Student: What is the target, and where does the binder sit?

Tutor: It is the regulatory protein RecX. The site includes helical residues and neighbouring loops.

Student: Here is the target sequence: MTDRHAAARAALEAALAAASSGPAAPEPARRPRRSKAWQPIPGDPESDLQTRDSEPDAHDVARQIVLRQLAMAPRSRKQLRDKLKQRECPDDVAEAVLDRMTEVGLIDDEAFAGMLVRSQQAGRGLAKRALARELRTKGVDDETARATLDAIDPNAERDQAERLVAKKLRSMHGLDVLVQKRRLAGMLARKGYPADLSMAVIRDALALAQEHQRD

And here is the starting minibinder, 63 residues long: MTKEEQIKEAKELLSDLRKVFTKEVAIALQTSTNPEEKVKKLYKNHTKLSMRLLDFILEIKKE

The two are predicted to dock like this:
């Protein structure tokens, strides 16, 4: 029990030491300039002299919302804009904050797209057509999405289709070959593989399964 | 914005990012059934974002 917390705390200390310049200070739990007047969802009730005497800056509130979202997971600019709108941030404040965070590199839709593609390929085995839909849903513009998808190696995509088919076939022994072919084609279509690639991969996999069965 | 103002803003963002990270780690340690996994993910994101801010600062300082 305590060993897990000690390891987690050591990871925190290591992360805080990774600066190239400027002061690196462990933070107290206090949030001296954090505002609650704009009604962010409560995450930290702590307040200093700031909450007693000063009017909150809407830009500071928006910055804190965006930073918290980024700390939790990679986010596209659209996801962050939608979050700020959900929290009723004025549009001009939201765009100013998002522009500044893009300028300094905290928001990077190209990096987000690359990470999303890798995650969806590894986790769900998606090919280009399905990946394009995922990128659009997450708000990545068409040019960035196309550039990211064009970098995908066609051989890697075929290799992934082969692995998906081989894995699925293990659960299909005893089924009629026409049923196997239909179900495998449906699976690959849903994952975004082109029909000609899918048919070639399925044909080769079924032929290999017949050879193994004979000997 | 001047170079000095850009660097100041980026350093303030780095400080705010560290505060958010520290708070989220504390929350994960107190509330999560698997705090080690959550802290590893928080650390990974924090490292990436911190390096982007530091890279920006270094680029501005180059003449």
């Amino acid at each position: 029990m305590t060993d897990r917390h000690a390891a987690a705390r050591a990871a925190l200390e290591a992360a805080l030491a990774a600066a190239s310049s400027g002061p690196a200070a462990p933070e107290p739990a206090r949030r001296p300039r954090r505002s609650k007047a704009w009604q962010p969802i409560p995450g930290d009730p702590e307040s200093d002299l700031q909450t007693r005497d000063s009017e909150p800056d809407a830009h500071d509130v928006a910055r804190q919302i965006v930073l918290r979202q980024l700390a939790m997971a990679p986010r596209s600019r659209k996801q962050l804009r939608d979050k700020l709108k959900q929290r009723e941030c004025p549009d001009d404040v939201a765009e100013a904050v998002l522009d500044r965070m893009t300028e300094v590199g905290l928001i990077d839709d190209e990096a987000f797209a690359g990470m999303l593609v890798r995650s969806q390929q590894a986790g769900r085995g998606l090919a280009k057509r399905a990946l394009a839909r995922e990128l659009r849903t997450k708000g990545v513009d068409d040019e960035t999405a196309r550039a990211t998808l064009d970098a995908i190696d066609p051989n890697a995509e075929r290799d992934q289709a082969e692995r998906l088919v081989a894995k699925k076939l293990r659960s299909m022994h005893g089924l009629d070959v026409l049923v196997q072919k239909r179900r495998l084609a449906g699976m690959l279509a849903r994952k975004g593989y082109p029909a000609d690639l899918s048919m070639a991969v399925i044909r080769d996999a079924l032929a290999l399964a017949q050879e193994h069965q004979r000997d | 914005m001047t170079k000095e103002e850009q660097i100041k803003e980026a350093k303030e963002l780095l400080s705010d990012l560290r505060k958010v990270f520290t708070k989220e780690v504390a929350i994960a340690l107190q509330t999560s059934t698997n705090p080690e996994e959550k802290v590893k993910k928080l650390y990974k994101n924090h490292t990436k974002l911190s390096m982007r801010l530091l890279d920006f600062i270094l680029e501005i300082k180059k003449e």

Tutor: All structures and binding changes here come from computational prediction, not measurement. Each variant is built on and compared with the best design so far, the reference.

Student: Is binding impaired by R52F?

Tutor: Yes, severely, in the prediction. Binder Arg52 lies against target Gly105 and hydrogen-bonds to the Leu106 backbone. Phenylalanine's ring cannot make that bond, and it only grazes target Arg4 in a different pose.

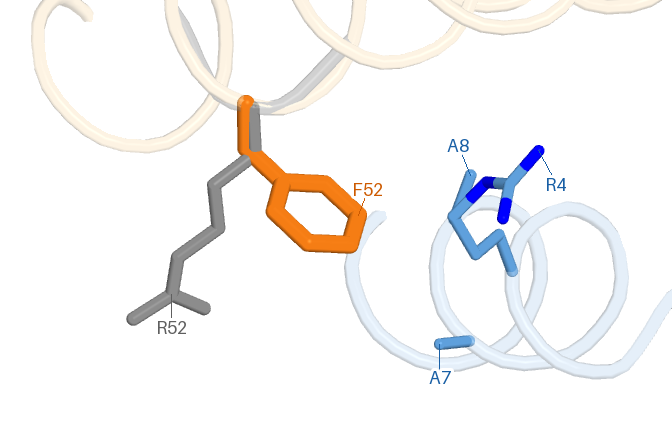
R52F near target Arg4, Ala7 and Ala8, with the old binder overlaid on the new pose (old side chain gray, new orange, target blue). Throughout, dashed lines are the polar contacts of just the one model drawn; only those that persist from model to model count as bonds in the text.

Student: What happens to binding with M1Q, E9I, S15L and L17I?

Tutor: It is predicted to deteriorate. Binder Ile9 still touches target Arg100 but loses Glu9's salt bridge. Ile17 gains packing on target Leu67 and Leu106, while binder Leu13 leaves target Val104 as the pose shifts. Positions 1 and 15 contribute little either way. The lost bridge may matter, but isn't tested alone.

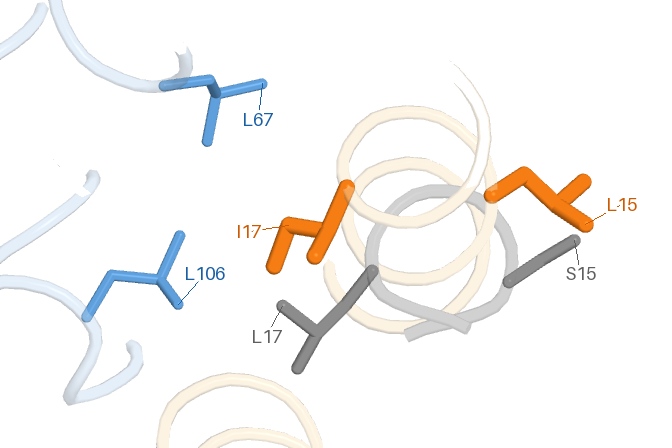
L17I and S15L, with target Leu67 and Leu106.

Student: Does Q6F strengthen the hold on the target?

Tutor: No, predicted binding is far weaker, with no reliable pose. Binder Gln6 only brushes target Glu103, so lost contacts hardly explain it.

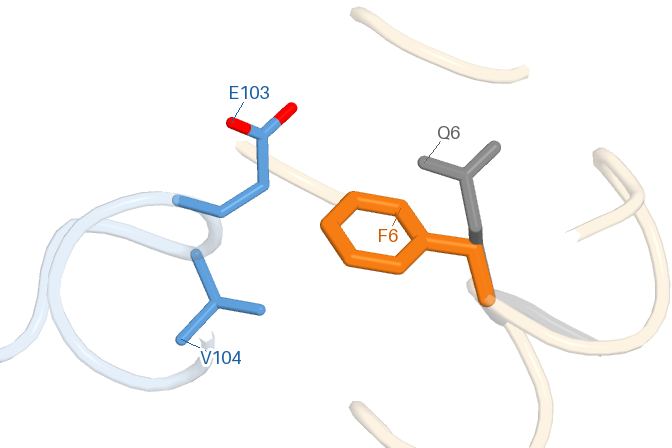
Q6F overlaid on the reference pose, with target Glu103 and Val104.

Student: Are V20D, T22I, L29F and T47I tolerated together?

Tutor: No, predicted affinity falls sharply, and the binder's placement becomes uncertain. Of these positions, only Val20 has steady target contacts, with Leu67 and Arg68. A charge beside that leucine could be costly, though the other replacements may contribute.

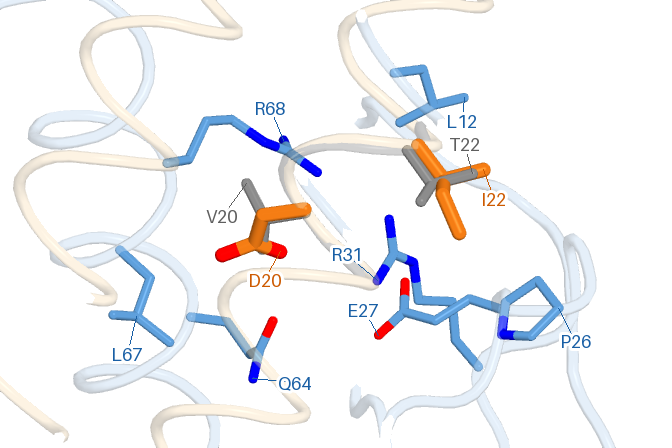
V20D and T22I overlaid on the reference pose, with target residues including Gln64, Leu67 and Arg68.

Student: Should I expect T47M to boost binding?

Tutor: No, expect a steep decline. Binder Thr47 has no steady partner, whereas methionine reaches target Pro74, Ala111 and Met115. But it does so in a different pose, so those contacts aren't simply added to the existing interface.

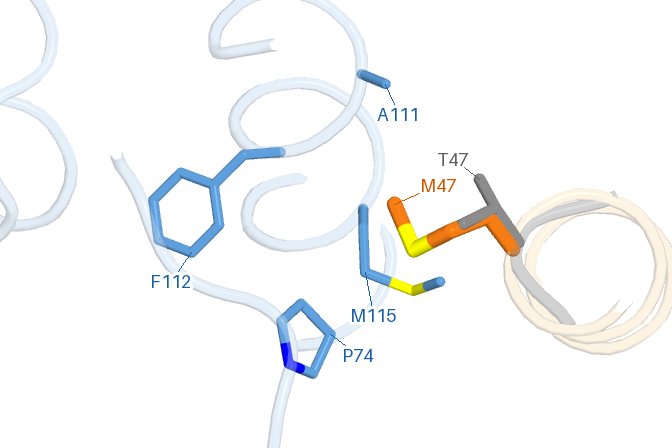
T47M with target Pro74, Ala111, Phe112 and Met115, the old binder overlaid on the new pose.

Student: Does V20R impair binding?

Tutor: Yes, heavily, according to the model, which finds no dependable pose. Compact Val20 on the binder's first helix rests against target Leu67 and Arg68. Arginine probably crowds that spot and brings like charges together.

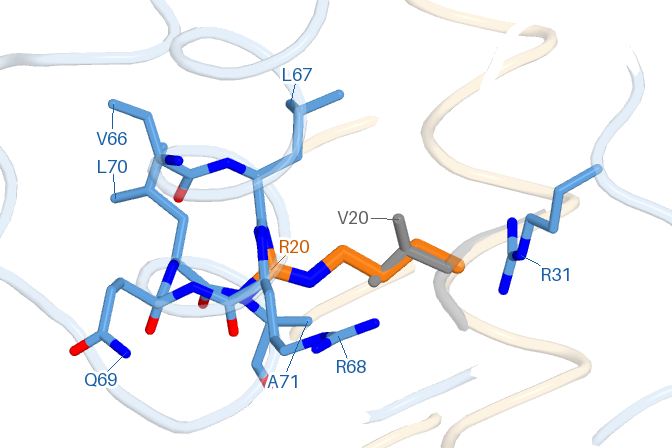
V20R overlaid on the reference pose, with target residues including Leu67, Arg68 and Ala71.

Student: What happens when the binder carries V39P?

Tutor: Predicted binding deteriorates greatly, and no pose is convincing. Val39 has no steady target contact, but it sits in the binder's second helix, which proline could disrupt.

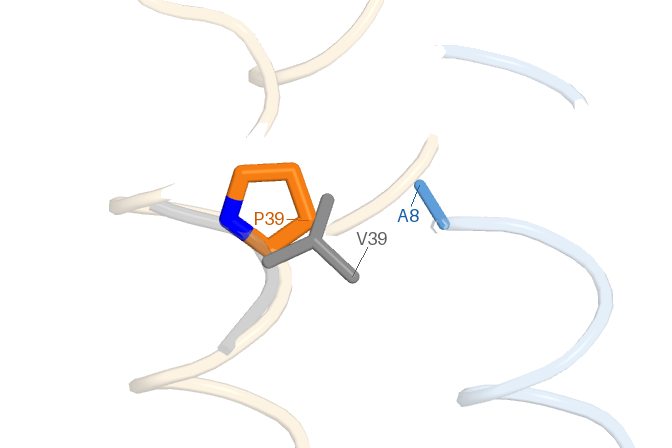
V39P overlaid on the reference pose, with target Ala8.

Student: Does L49D strengthen binding?

Tutor: No, it is expected to be much weaker, without a trustworthy pose. Binder Leu49 nestles against target Leu70 and Leu106. Burying a negative charge between those leucines is probably expensive.

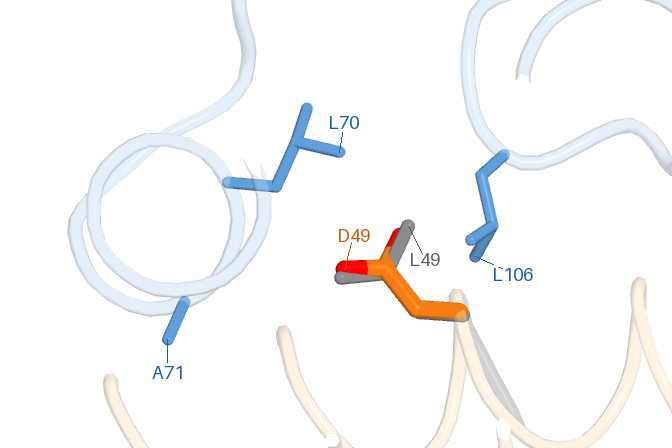
L49D overlaid on the reference pose, with target Leu70, Ala71 and Leu106.

Student: Are L17Q, K19R, F21Y and L58A tolerated without loss of affinity?

Tutor: No, the predicted loss is large and the pose unresolved. In the reference, binder Leu17 grazes target Leu67, Lys19 meets target Glu27, and Phe21 meets target Ala15. Leu58 has no steady partner. Reduced hydrophobic packing is plausible, but no single replacement can be blamed.

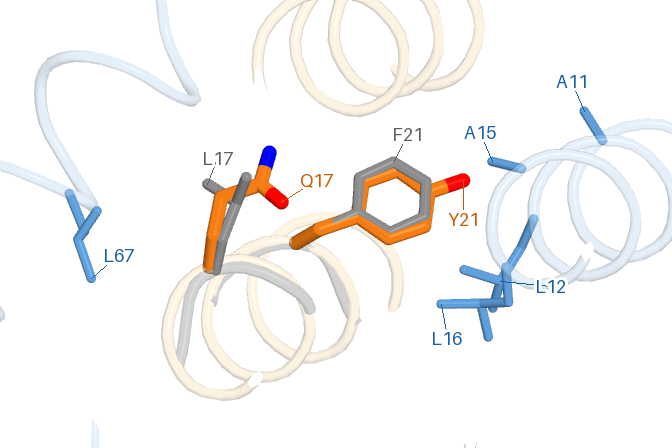
F21Y and L17Q overlaid on the reference pose, with target residues including Ala15, Leu16 and Leu67.

Student: Should I expect a boost from E24S?

Tutor: No, expect a decline. Binder Glu24 forms a salt bridge with target Arg68, while short, neutral serine only brushes target Met72. The pose shifts, and binder Asn45 trades its hydrogen bond to the target's Met72 backbone for one to Leu70. The charge pair appears valuable.

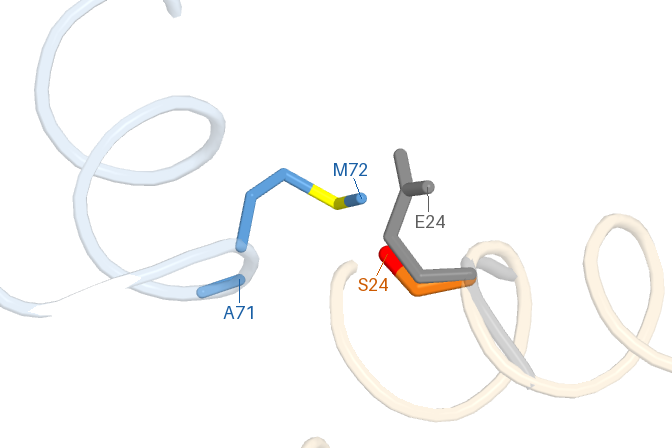
E24S with target Ala71 and Met72, the old binder overlaid on the new pose.

Student: Is binding impaired by D16R, K19R, T22I and H46I?

Tutor: Yes, the model predicts a major loss and cannot place the binder reliably. Binder Asp16 lightly touches target Gln64 and Leu67, Lys19 contacts target Glu27, His46 grazes target Leu16, and Thr22 has no steady contact. Arginine at 16 might be repelled by nearby target arginines, but the cause isn't isolated.

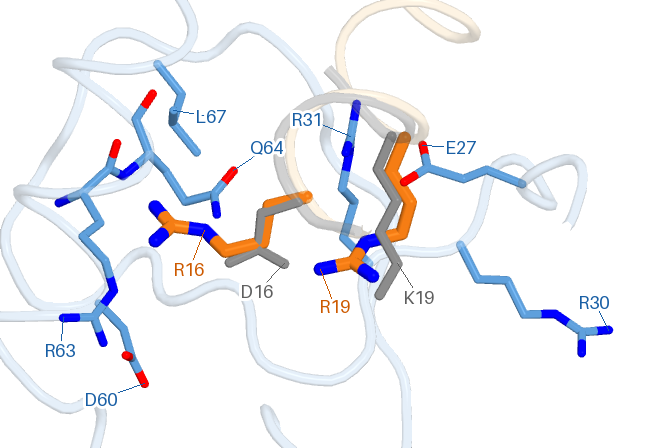
D16R and K19R overlaid on the reference pose, with target residues including Glu27, Arg63, Gln64 and Leu67.

Student: What happens to binding with R52E?

Tutor: It probably deteriorates sharply. The pose changes, and binder Glu52 merely skims target Arg4 instead of engaging Gly105 and Leu106. Like phenylalanine, glutamate cannot donate a side-chain hydrogen bond to that loop, which may explain both results.

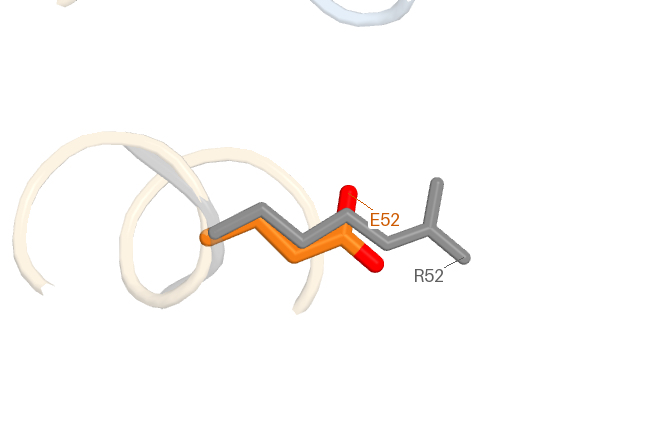
R52E with the old binder overlaid on the new pose, where no target residue is close enough to draw.

Student: Does K23E strengthen the binder's hold?

Tutor: Yes, predicted binding strengthens. Binder Lys23 has no steady partner, but glutamate forms a salt bridge with target Arg68, so complementary charge likely helps. The pose shifts, and binder Leu13 gains packing on target Met101. This variant becomes the reference.

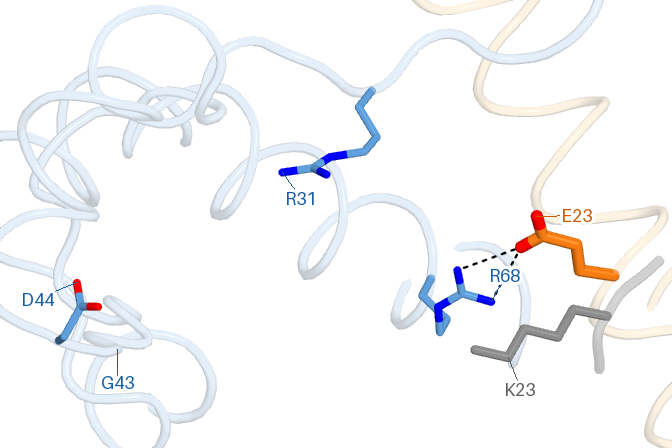
K23E with target Arg31, Gly43, Asp44 and Arg68.

Student: Are D16T, K48Y, L49N and F56Y tolerated on top of that?

Tutor: Yes, and predicted affinity even improves. Binder Thr16 and Tyr48 turn glancing contacts into packing on target Leu67 and Met115, respectively. Asn49 keeps contact with target Leu106 and hydrogen-bonds to the Leu70 backbone. Tyr56, like phenylalanine, rests on target Glu103 and Val104.

As the pose shifts, binder Leu13 and Leu17 settle onto target Leu67, and Asn45 onto target Ala71. Binder Val20 leaves Leu67, Phe21 leaves Ala15, and Arg52 loses its bond to Leu106. All four replacements enter the reference.

Student: How does asparagine at 49 compare with aspartate?

Tutor: It is similar in size but neutral, and can donate a hydrogen bond to a backbone carbonyl. That may explain the contrast, though the gain belongs to the whole group.

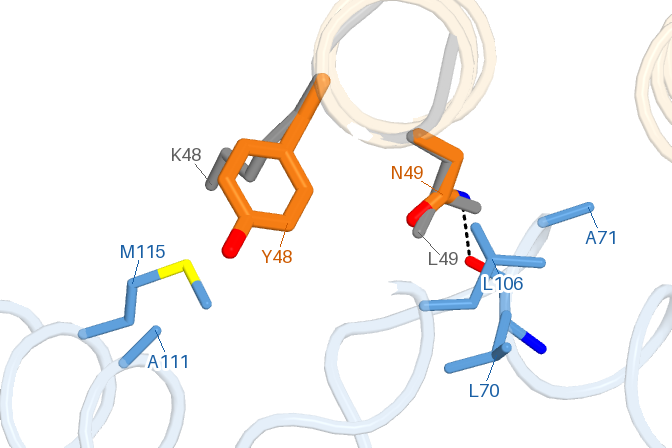
L49N and K48Y with target Leu70, Ala71, Leu106, Ala111 and Met115, the old binder overlaid on the new pose.

Student: Should I expect L17E, L42M, N49A and Y56L to boost binding?

Tutor: No, expect a large decline, with no credible pose, so the reference stays. Binder Glu17 puts charge where leucine meets target Leu67, Ala49 cannot make asparagine's hydrogen bond, and Leu56 removes the ring against target Glu103 and Val104. Leu42 only skims target Ala71 and Met72. Several losses could combine.

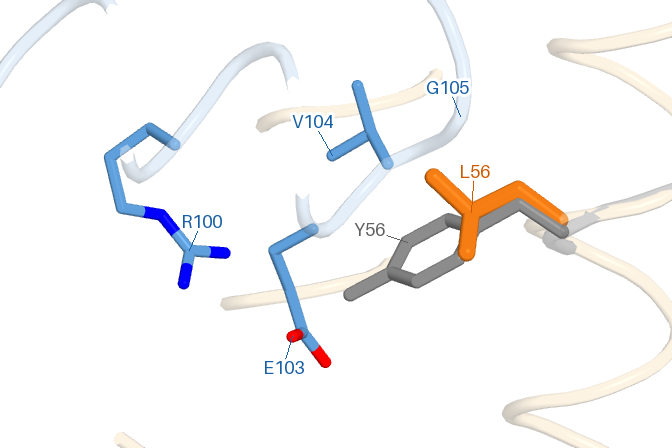
Y56L overlaid on the reference pose, with target Arg100, Glu103, Val104 and Gly105.

Student: Is binding impaired by L17I, E24Q, Y48V and Y56F?

Tutor: Yes, it is predicted to weaken. Binder Ile17 retains target Leu67, but Gln24 loses the Arg68 salt bridge, Val48 no longer reaches Met115, and Phe56 keeps Val104 without Glu103. In the shifted pose, binder Leu13 leaves Leu67, and Arg52 loses its bond to target Gly105 and its packing on Asp108. The lost bridge echoes E24S, without being isolated here.

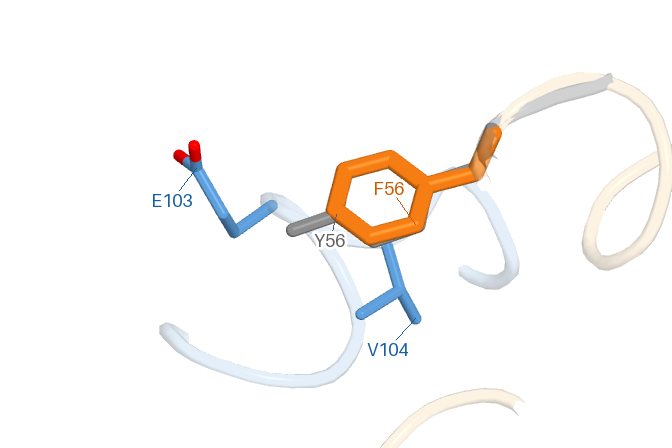
Y56F with target Glu103 and Val104, the old binder overlaid on the new pose.

Student: Which design is best overall?

Tutor: The one carrying D16T, K23E, K48Y, L49N and F56Y. Its interface is confidently modelled, and its predicted binding is far better than the starting design's.

Its sequence is: MTKEEQIKEAKELLSTLRKVFTEEVAIALQTSTNPEEKVKKLYKNHTYNSMRLLDYILEIKKE

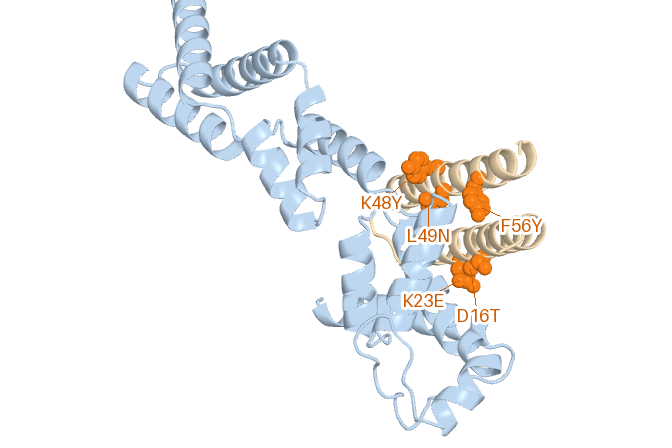
The final complex, with the target pale blue, the binder pale orange and the changed side chains as orange spheres.

Student: So what does this target want from a binder?

Tutor: On the binder's first helix, the predictions favor acids facing target arginines: Glu23 and Glu24 for Arg68, and Glu9 for Arg100. Between them, uncharged side chains supply packing, with Leu13, Thr16 and Leu17 on target Leu67, Leu13 also on Met101 and Val104, and compact Val20 against Arg68.

On the second helix, they favor hydrogen-bond donors for the target backbone: Asn45 for Ala71 and Met72, Asn49 for Leu70, and Arg52 for Gly105, with a salt bridge to Asp108 too. Binder Tyr48 covers target Met115, Leu53 meets Val104 and Leu106, and Tyr56 meets Glu103 and Val104. Support for the replacements at 16, 48, 49 and 56 is collective.

The predictions argue against charge at binder position 20, aspartate at 49, proline at 39, phenylalanine at 6, methionine at 47, and giving up Glu24 or Arg52.